# A minibinder for DNA polymerase III subunit beta

The target was DNA polymerase III subunit beta from Aliivibrio.

Target sequence: MKKALFASVIMMALSSCQMTSLPQVDWQQDNKIEIMNTHIQLNSAVWIDQMPTIGTEEDESKLNVALTLTSKQVIAPELAIEKVVIRQGDDSWVLTDDEFEVRVHDNHTWEIAGQSFHNITADKLIDIAVQANDEWIIESDVQIDTVY

Starting binder sequence: SNEYVALVPYPDPNAEDDAPRYLAVFFNPDTGDVRTVKYDDFSEEAQQEVYRRSQEFWPMLRRLRRQQ

Structure prediction before any mutation:
């Protein structure tokens, strides 16, 4: 049954690559928007945890994001974080549901903790898009920090 | 106490603005008792605890829906 396990893993990987569809992101949107009469601001921390790996062929780095949503008003408990999209130049990709977690710190502060194994150029800026309740919140020109 | 709490938006026809307002709805599944408190009437510390507890409401609701 080892061959069947390999085939299942390969099929899942191929399906993920072929099923990716890019949402129509409103990249002109600001990092401060109003959702449900609540003014919400996005601030992004982005880094790569780059450990030199001796003897491996790992070609991609894990990109980590900590996206903070803050408001002076109570953030509606029913707010839904729908998508996280990352863009670098002409390349963009969507974090899948298992690539991010919403952490509610308090009624004024939420964090979206995410990771991606998408190949990126670490010394170039990226753009972050969060979709919440059908609205886009964008932070552009975010610097990627490299942590050893 | 074995209470669940949900923050429920409500319209206030006397409000001067359309800012969202919440009722904290407490439900005791053992007794069937329901009580409501305006969220804004809580202290800041109580608001945080009620908010945190309301984030736990979803798992209970999903469990009940699966039993239907």

All structures and effects on binding described here came from computation rather than measurement.

## Contacts around target residues V74, P77 and N107

With L7R, A19I and Y51F, predicted binding suffered relative to the starting binder, which remained the incumbent, the best design so far. The binder's helical Y51 had rested against target V74, P77, V104, D106 and N107, hydrogen bonding to the I75 backbone and to W110. Phenylalanine keeps the ring but lacks the hydroxyl for such bonds. Binder L7, on the first strand, had also lain against target P77, while loop residue A19 had no lasting contact. The variant could not be placed reliably, and no single change could be blamed.

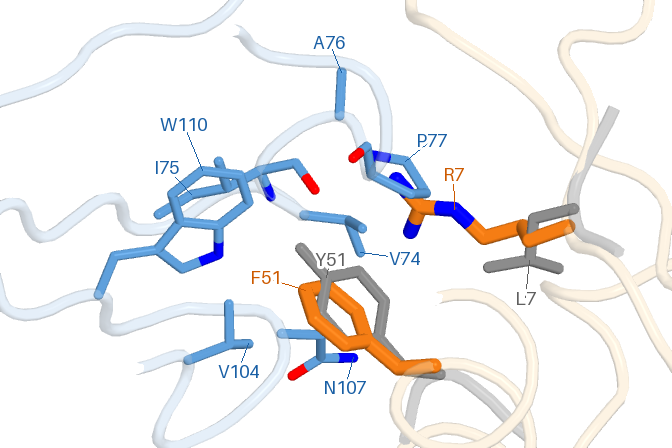
Y51F and L7R laid onto the earlier pose, with old side chains in gray, new ones in orange and target residues, including I75, P77 and W110, in blue. The close-ups each come from a single predicted structure, whose polar contacts are dashed; the text follows the consensus of the predictions, so the two can differ.

The design carrying D18Y, Y39L and Q48Y behaved in the prediction as a compromised binder. In the incumbent, loop residue Y39 and helix residue Q48 had hydrogen bonded to target N107, and binder D18 had made a backbone hydrogen bond with target N37. Leucine has no polar side-chain group and tyrosine is bulkier than glutamine, so the bonds to N107 may have been disrupted, though no dependable structure emerged to show it.

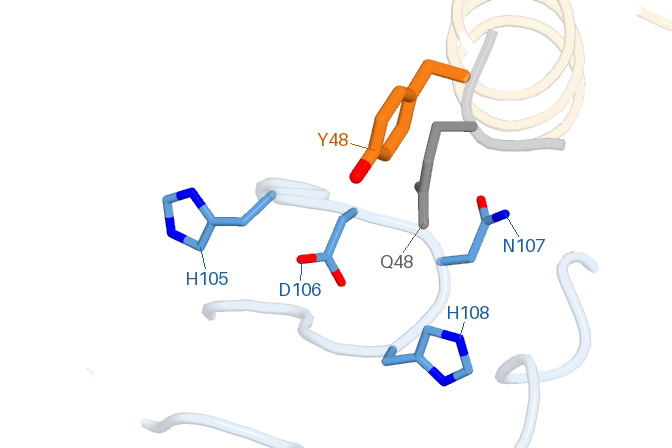
Q48Y beside target H105, D106, N107 and H108.

With P9K and Y51M, the modelled complex seemed more loosely bound. Binder P9, on the first strand, had only grazed target E78, which made the loss of Y51 the likelier cause. Methionine is hydrophobic but offers neither a flat ring nor a hydroxyl. The new binding geometry was uncertain.

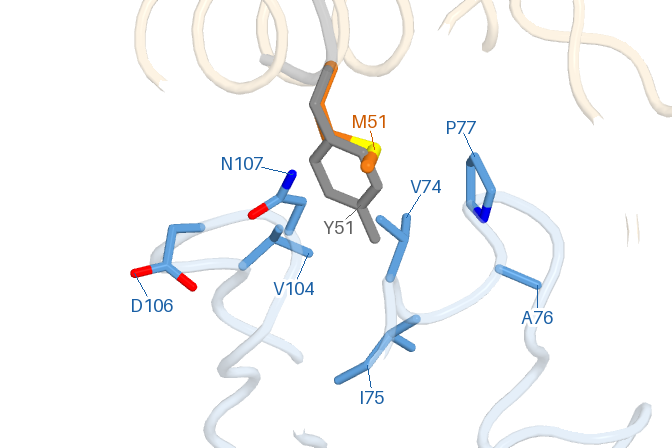
Y51M laid onto the earlier pose, near target V74, I75, P77 and V104.

Given Y4Q and Y51Q, computed binding dropped. Binder Y4, also on the first strand, had made no persistent contact, so suspicion again fell on position 51. Glutamine can form hydrogen bonds, but probably could not cover the target's valines and proline as the ring had. Its own contacts could not be established.

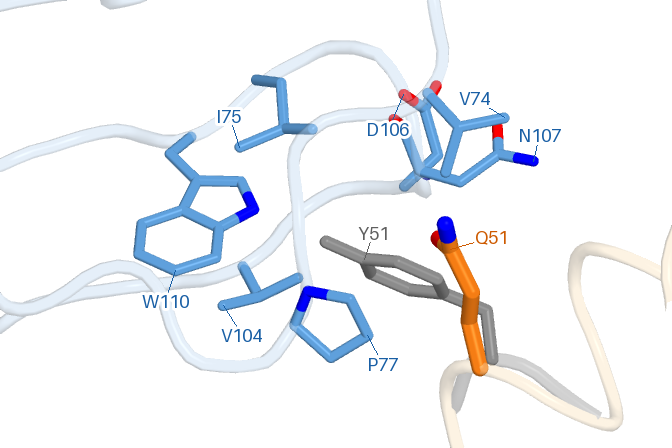
Y51Q laid onto the earlier pose, near target I75, P77, V104 and W110.

## The binder helix and the surface around target V104

A19G with Q55R brought a gain in predicted affinity, and this design became the incumbent. Binder Q55, a helical turn beyond Y51, had touched only target V104, whereas arginine lay against P77, V104 and W110. Its long chain and flat guanidinium group are well suited to such a nonpolar, partly aromatic surface. The binder also shifted, bringing its S54 against target P77, while its G19 brushed target N37 and Q73. Arginine offered the clearer explanation, but a more flexible loop may have contributed.

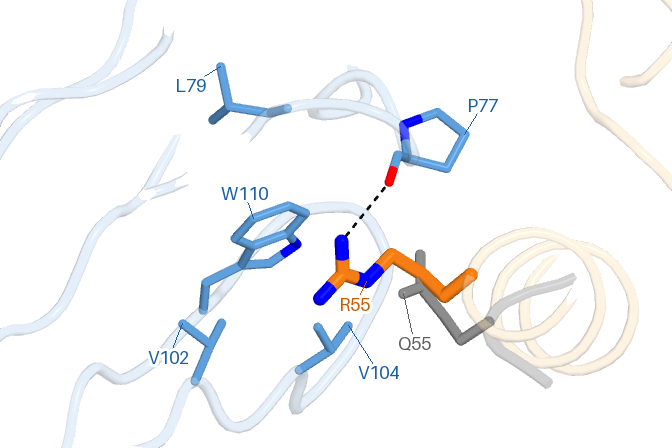
Q55R among target P77, L79, V102, V104 and W110.

When Y4E, V8I and P59V were added, predicted binding improved greatly, and all three changes passed into the new incumbent. None of these binder positions held a steady contact with the target before or after. Elsewhere, however, binder R55 gained a hydrogen bond to the backbone of target L79, and binder R62 settled against target A80. Proline interrupts a helix's backbone hydrogen bonding, so its removal from position 59 may have seated the neighboring turns better. That remained an inference, since the strand changes at positions 4 and 8 arrived with it.

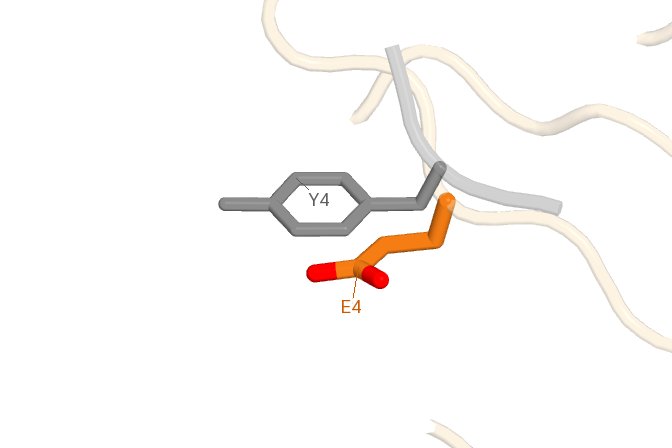
Y4E on the binder, with no target residue near enough to be drawn.

The design with G19T and R55K behaved as a weaker binder in the prediction. The incumbent's R55 had hydrogen bonded to the backbone of target P77 and L79. Lysine kept the packing and the L79 bond but lost the bond to P77, plausibly because its amine cannot span acceptors as a guanidinium can. In the binder loop, T19 only skimmed target Q73, and binder D18 came close to the like charge of target E34, another possible cost.

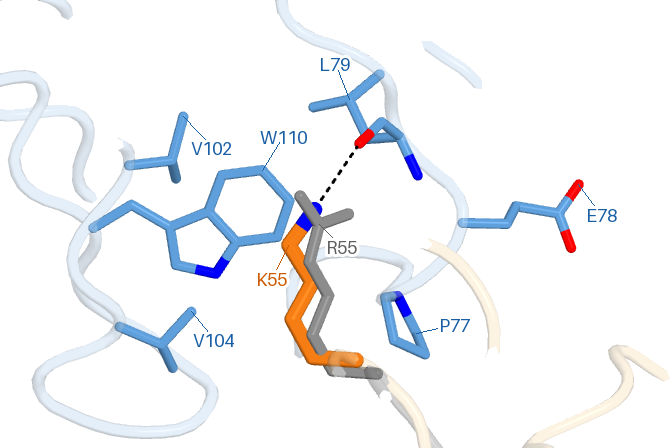
R55K beside target P77, L79, V104 and W110.

## The rim near target M36, Q73 and E78

With P20R and Q48D, the computed complex appeared less tightly held. Binder loop position 20 exchanged its contact with target N37 for packing against M36 and a salt bridge to E78, and binder Y22 picked up target P77. But binder Q48 had leaned on target D106 and hydrogen bonded to N107, including its backbone, and aspartate sustained none of this. A shorter, negative side chain near the acidic D106 probably cost more than the salt bridge returned.

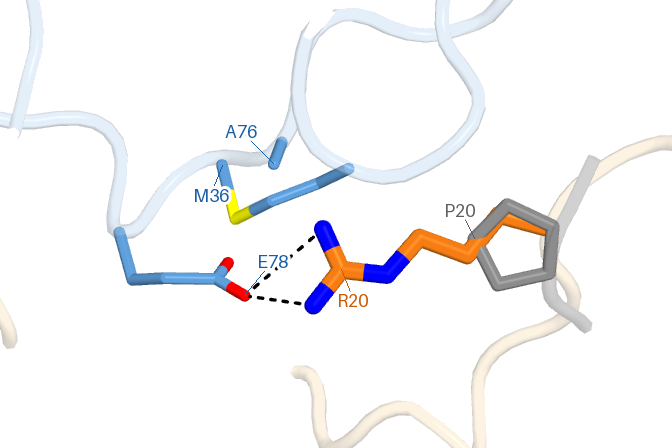
P20R near target M36, A76 and E78, with the old binder laid onto the new pose.

Given G19E, P29A and W58Y, predicted binding stayed about level, and the changes were not carried forward. On the binder helix, tyrosine covered target P77 and E78 as W58 had, suggesting that a smaller aromatic ring could serve there. Binder E19 came to rest on target Q73 without evident net benefit, and loop position 29 stayed out of contact.

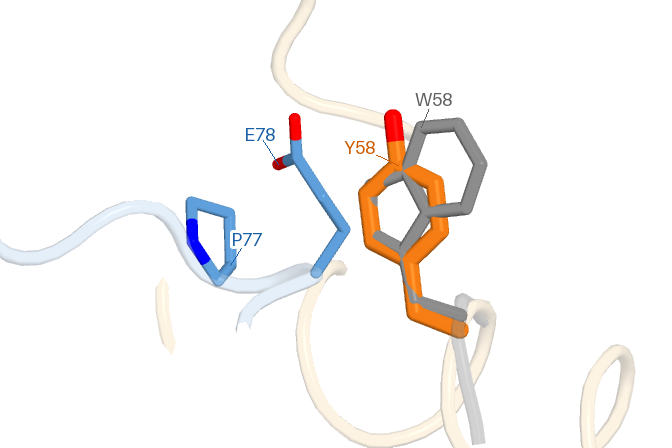
W58Y beside target P77 and E78.

## The central patch and its flanks

Y51M with R62Y led to a large loss of predicted affinity. By now binder Y51 also packed against target I75, in addition to its original contacts, and binder R62 met target A80. No trustworthy arrangement was found for the variant. The result echoed the earlier methionine design, although the change at position 62 may have added to the loss.

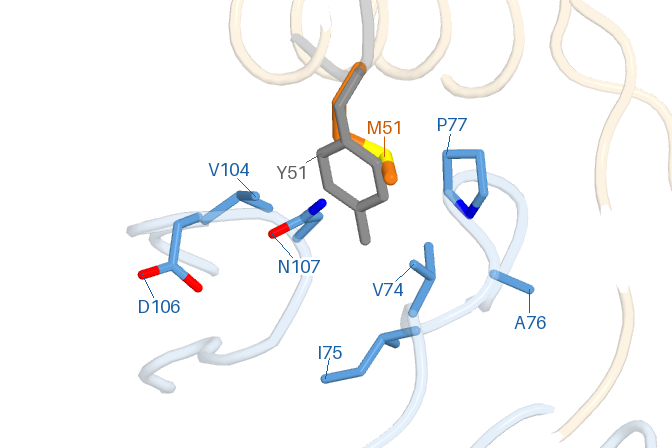
Y51M laid onto the earlier pose, among target V74, I75, P77, D106 and N107.

Under G19L, Y39E and R55F, modelled binding suffered badly. Binder Y39 had covered target V74 and hydrogen bonded to N107, and glutamate did neither. Binder F55 found nonpolar partners in target V102, V104 and W110, but left P77 and could not make arginine's bonds to the target backbone. Binder L19 only grazed target Q73. Although binder Y22 gained target P77, binder P20 parted from target N37, and binder Q48 and Y51 from target D106, suggesting a wider loosening.

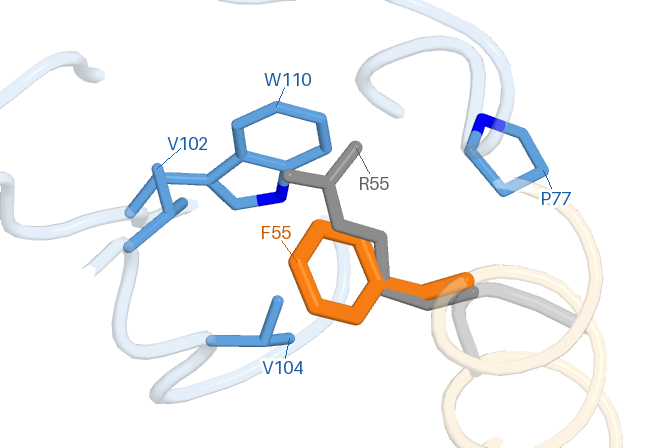
R55F near target P77, V102, V104 and W110, with the old binder laid onto the new pose.

The design bearing L7V, D18N and Y39E was predicted to be a severely compromised binder. Valine shortened the side chain that had reached target P77, and glutamate again put a charge where a ring had covered target V74. Either seemed a likelier cause than the change at binder D18, which had scarcely met target Q73, but the complex was too uncertain to tell.

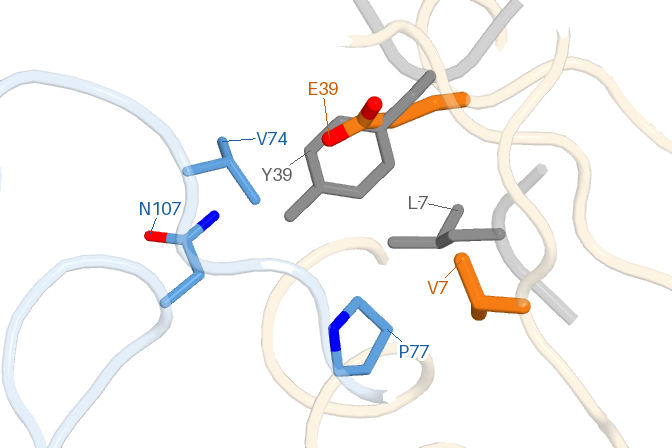
L7V and Y39E with target V74, P77 and N107.

With Q48Y, Y51R and R55E, the modelled complex seemed far more loosely bound. The original residues, on successive turns of the binder helix, had supplied hydrogen bonds to target N107 and W110 and to the backbone of I75, P77 and L79. Replacing them together presumably dismantled that network, and the binder found no well-defined seat.

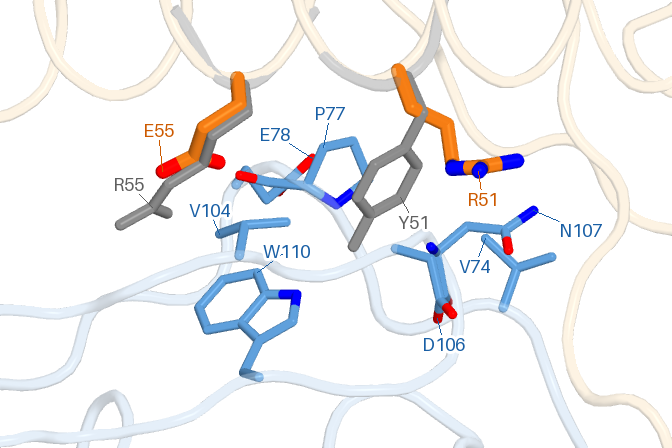
Y51R and R55E laid onto the earlier pose, near target V74, P77, E78, V104 and W110.

Given Y22F, Y51Q and R66F, expected binding dropped steeply. Binder Y22, on the second strand, had touched target V74, and binder R66, near the end of the helix, had formed a salt bridge with target D97 that phenylalanine cannot make. The new contacts were unresolved, so the cost of losing that charge could not be separated from that of losing the Y51 ring or the Y22 hydroxyl.

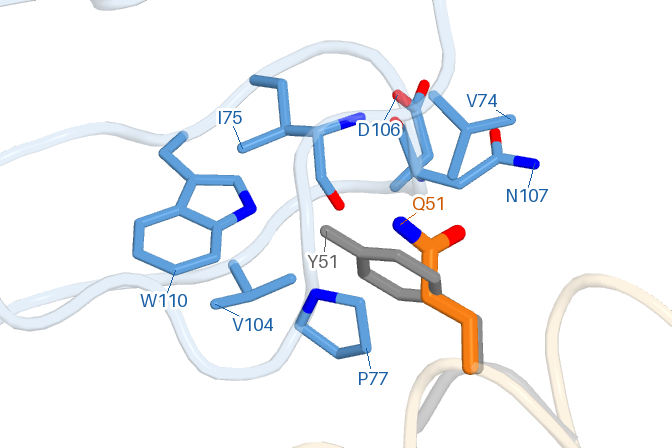
Y51Q laid onto the earlier pose, among target V74, I75, P77, N107 and W110.

Y51V with R66K gave a large loss in predicted affinity. Lysine preserved the charge needed to pair with target D97, whereas valine is short, lacks a hydroxyl and is less at home in a helix. Binder position 51 was therefore the stronger suspect, though the variant had no reliable placement.

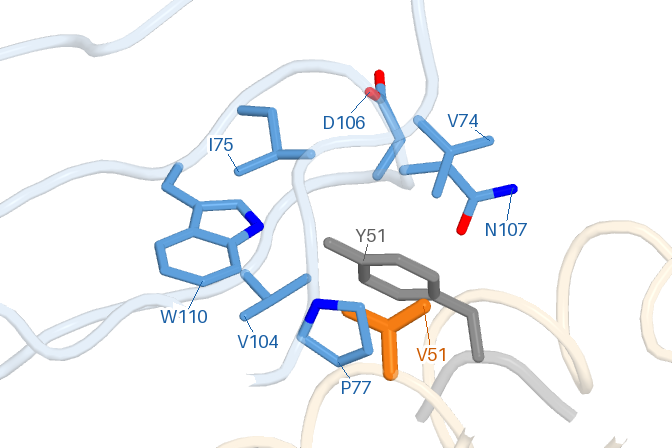
Y51V beside target V74, I75, P77, V104 and W110.

## Along the target loop from P77 to A80

With S54D, R55E and W58R, computed binding suffered heavily. Binder E55 kept only target V104, as expected of a carboxylate that cannot donate hydrogen bonds to backbone carbonyls. Binder D54 made weaker contact with target P77 than serine had, while binder R58 still lay against target P77 and E78. Binder Y22 moved from target V74 to A76 and P77, and binder Y51 and R62 lost their packing against target I75 and A80, respectively. New acids near target E78 may also have been unfavorable.

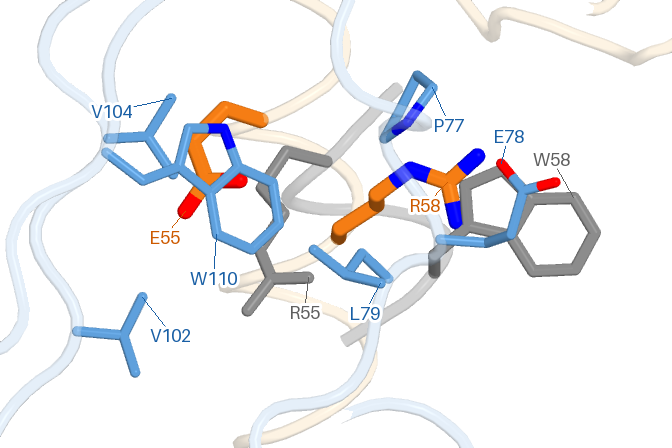
R55E and W58R beside target P77, E78, L79 and V104.

The design with Y39F and R55L behaved in the prediction as a poorer binder than the incumbent. Leucine preserved the packing against target P77, V104 and W110 but none of arginine's hydrogen bonds. Without its hydroxyl, binder F39 lost the bond to target N107 and lay only lightly against it and V74. Together, the changes suggested that nonpolar contact alone did not replace the polar groups.

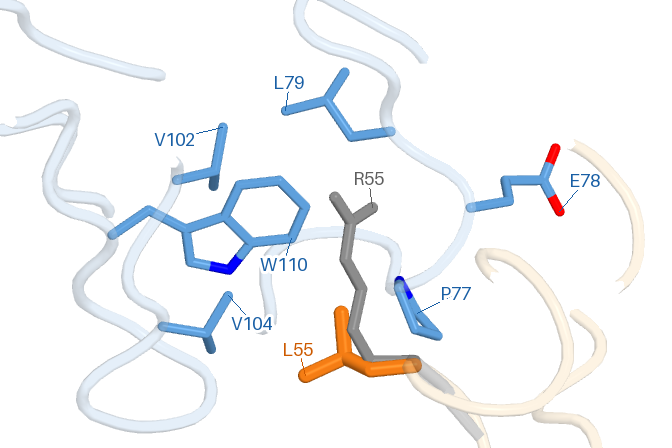
R55L among target P77, L79, V104 and W110.

## The interface as a whole

The best design overall carried A19G and Q55R together with Y4E, V8I and P59V. It was predicted to bind far better than the starting binder, and its interface was modelled with confidence.

Final binder sequence: SNEEVALIPYPDPNAEDDGPRYLAVFFNPDTGDVRTVKYDDFSEEAQQEVYRRSREFWVMLRRLRRQQ

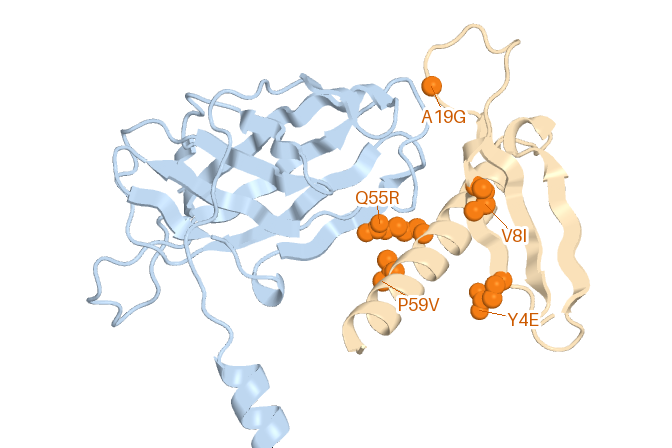
The whole final complex, with the target in pale blue, the binder in pale orange and side chains that differ from the start as orange spheres.

The predictions favored a binder that covered target V74, P77 and V104 while hydrogen bonding to the polar groups around them. At the center they favored tyrosine at binder position 51, with a ring for packing and a hydroxyl for target I75 and W110, and arginine at 55, able to reach the backbone of target P77 and L79. Binder Y39 and Q48 held target N107. Support came from leucine at 7, serine at 54 and an aromatic ring at 58 around target P77, and from arginines at 62 and 66 facing target A80 and D97, probably helped by a helix without proline at 59.

They disfavored every design that replaced binder Y51 or R55, as well as those with acids at 39, 48 or 54. Because changes always came in groups, these preferences were inferred from combinations, but the recurring lesson was to avoid giving up side chains that both packed against this target and hydrogen bonded to it.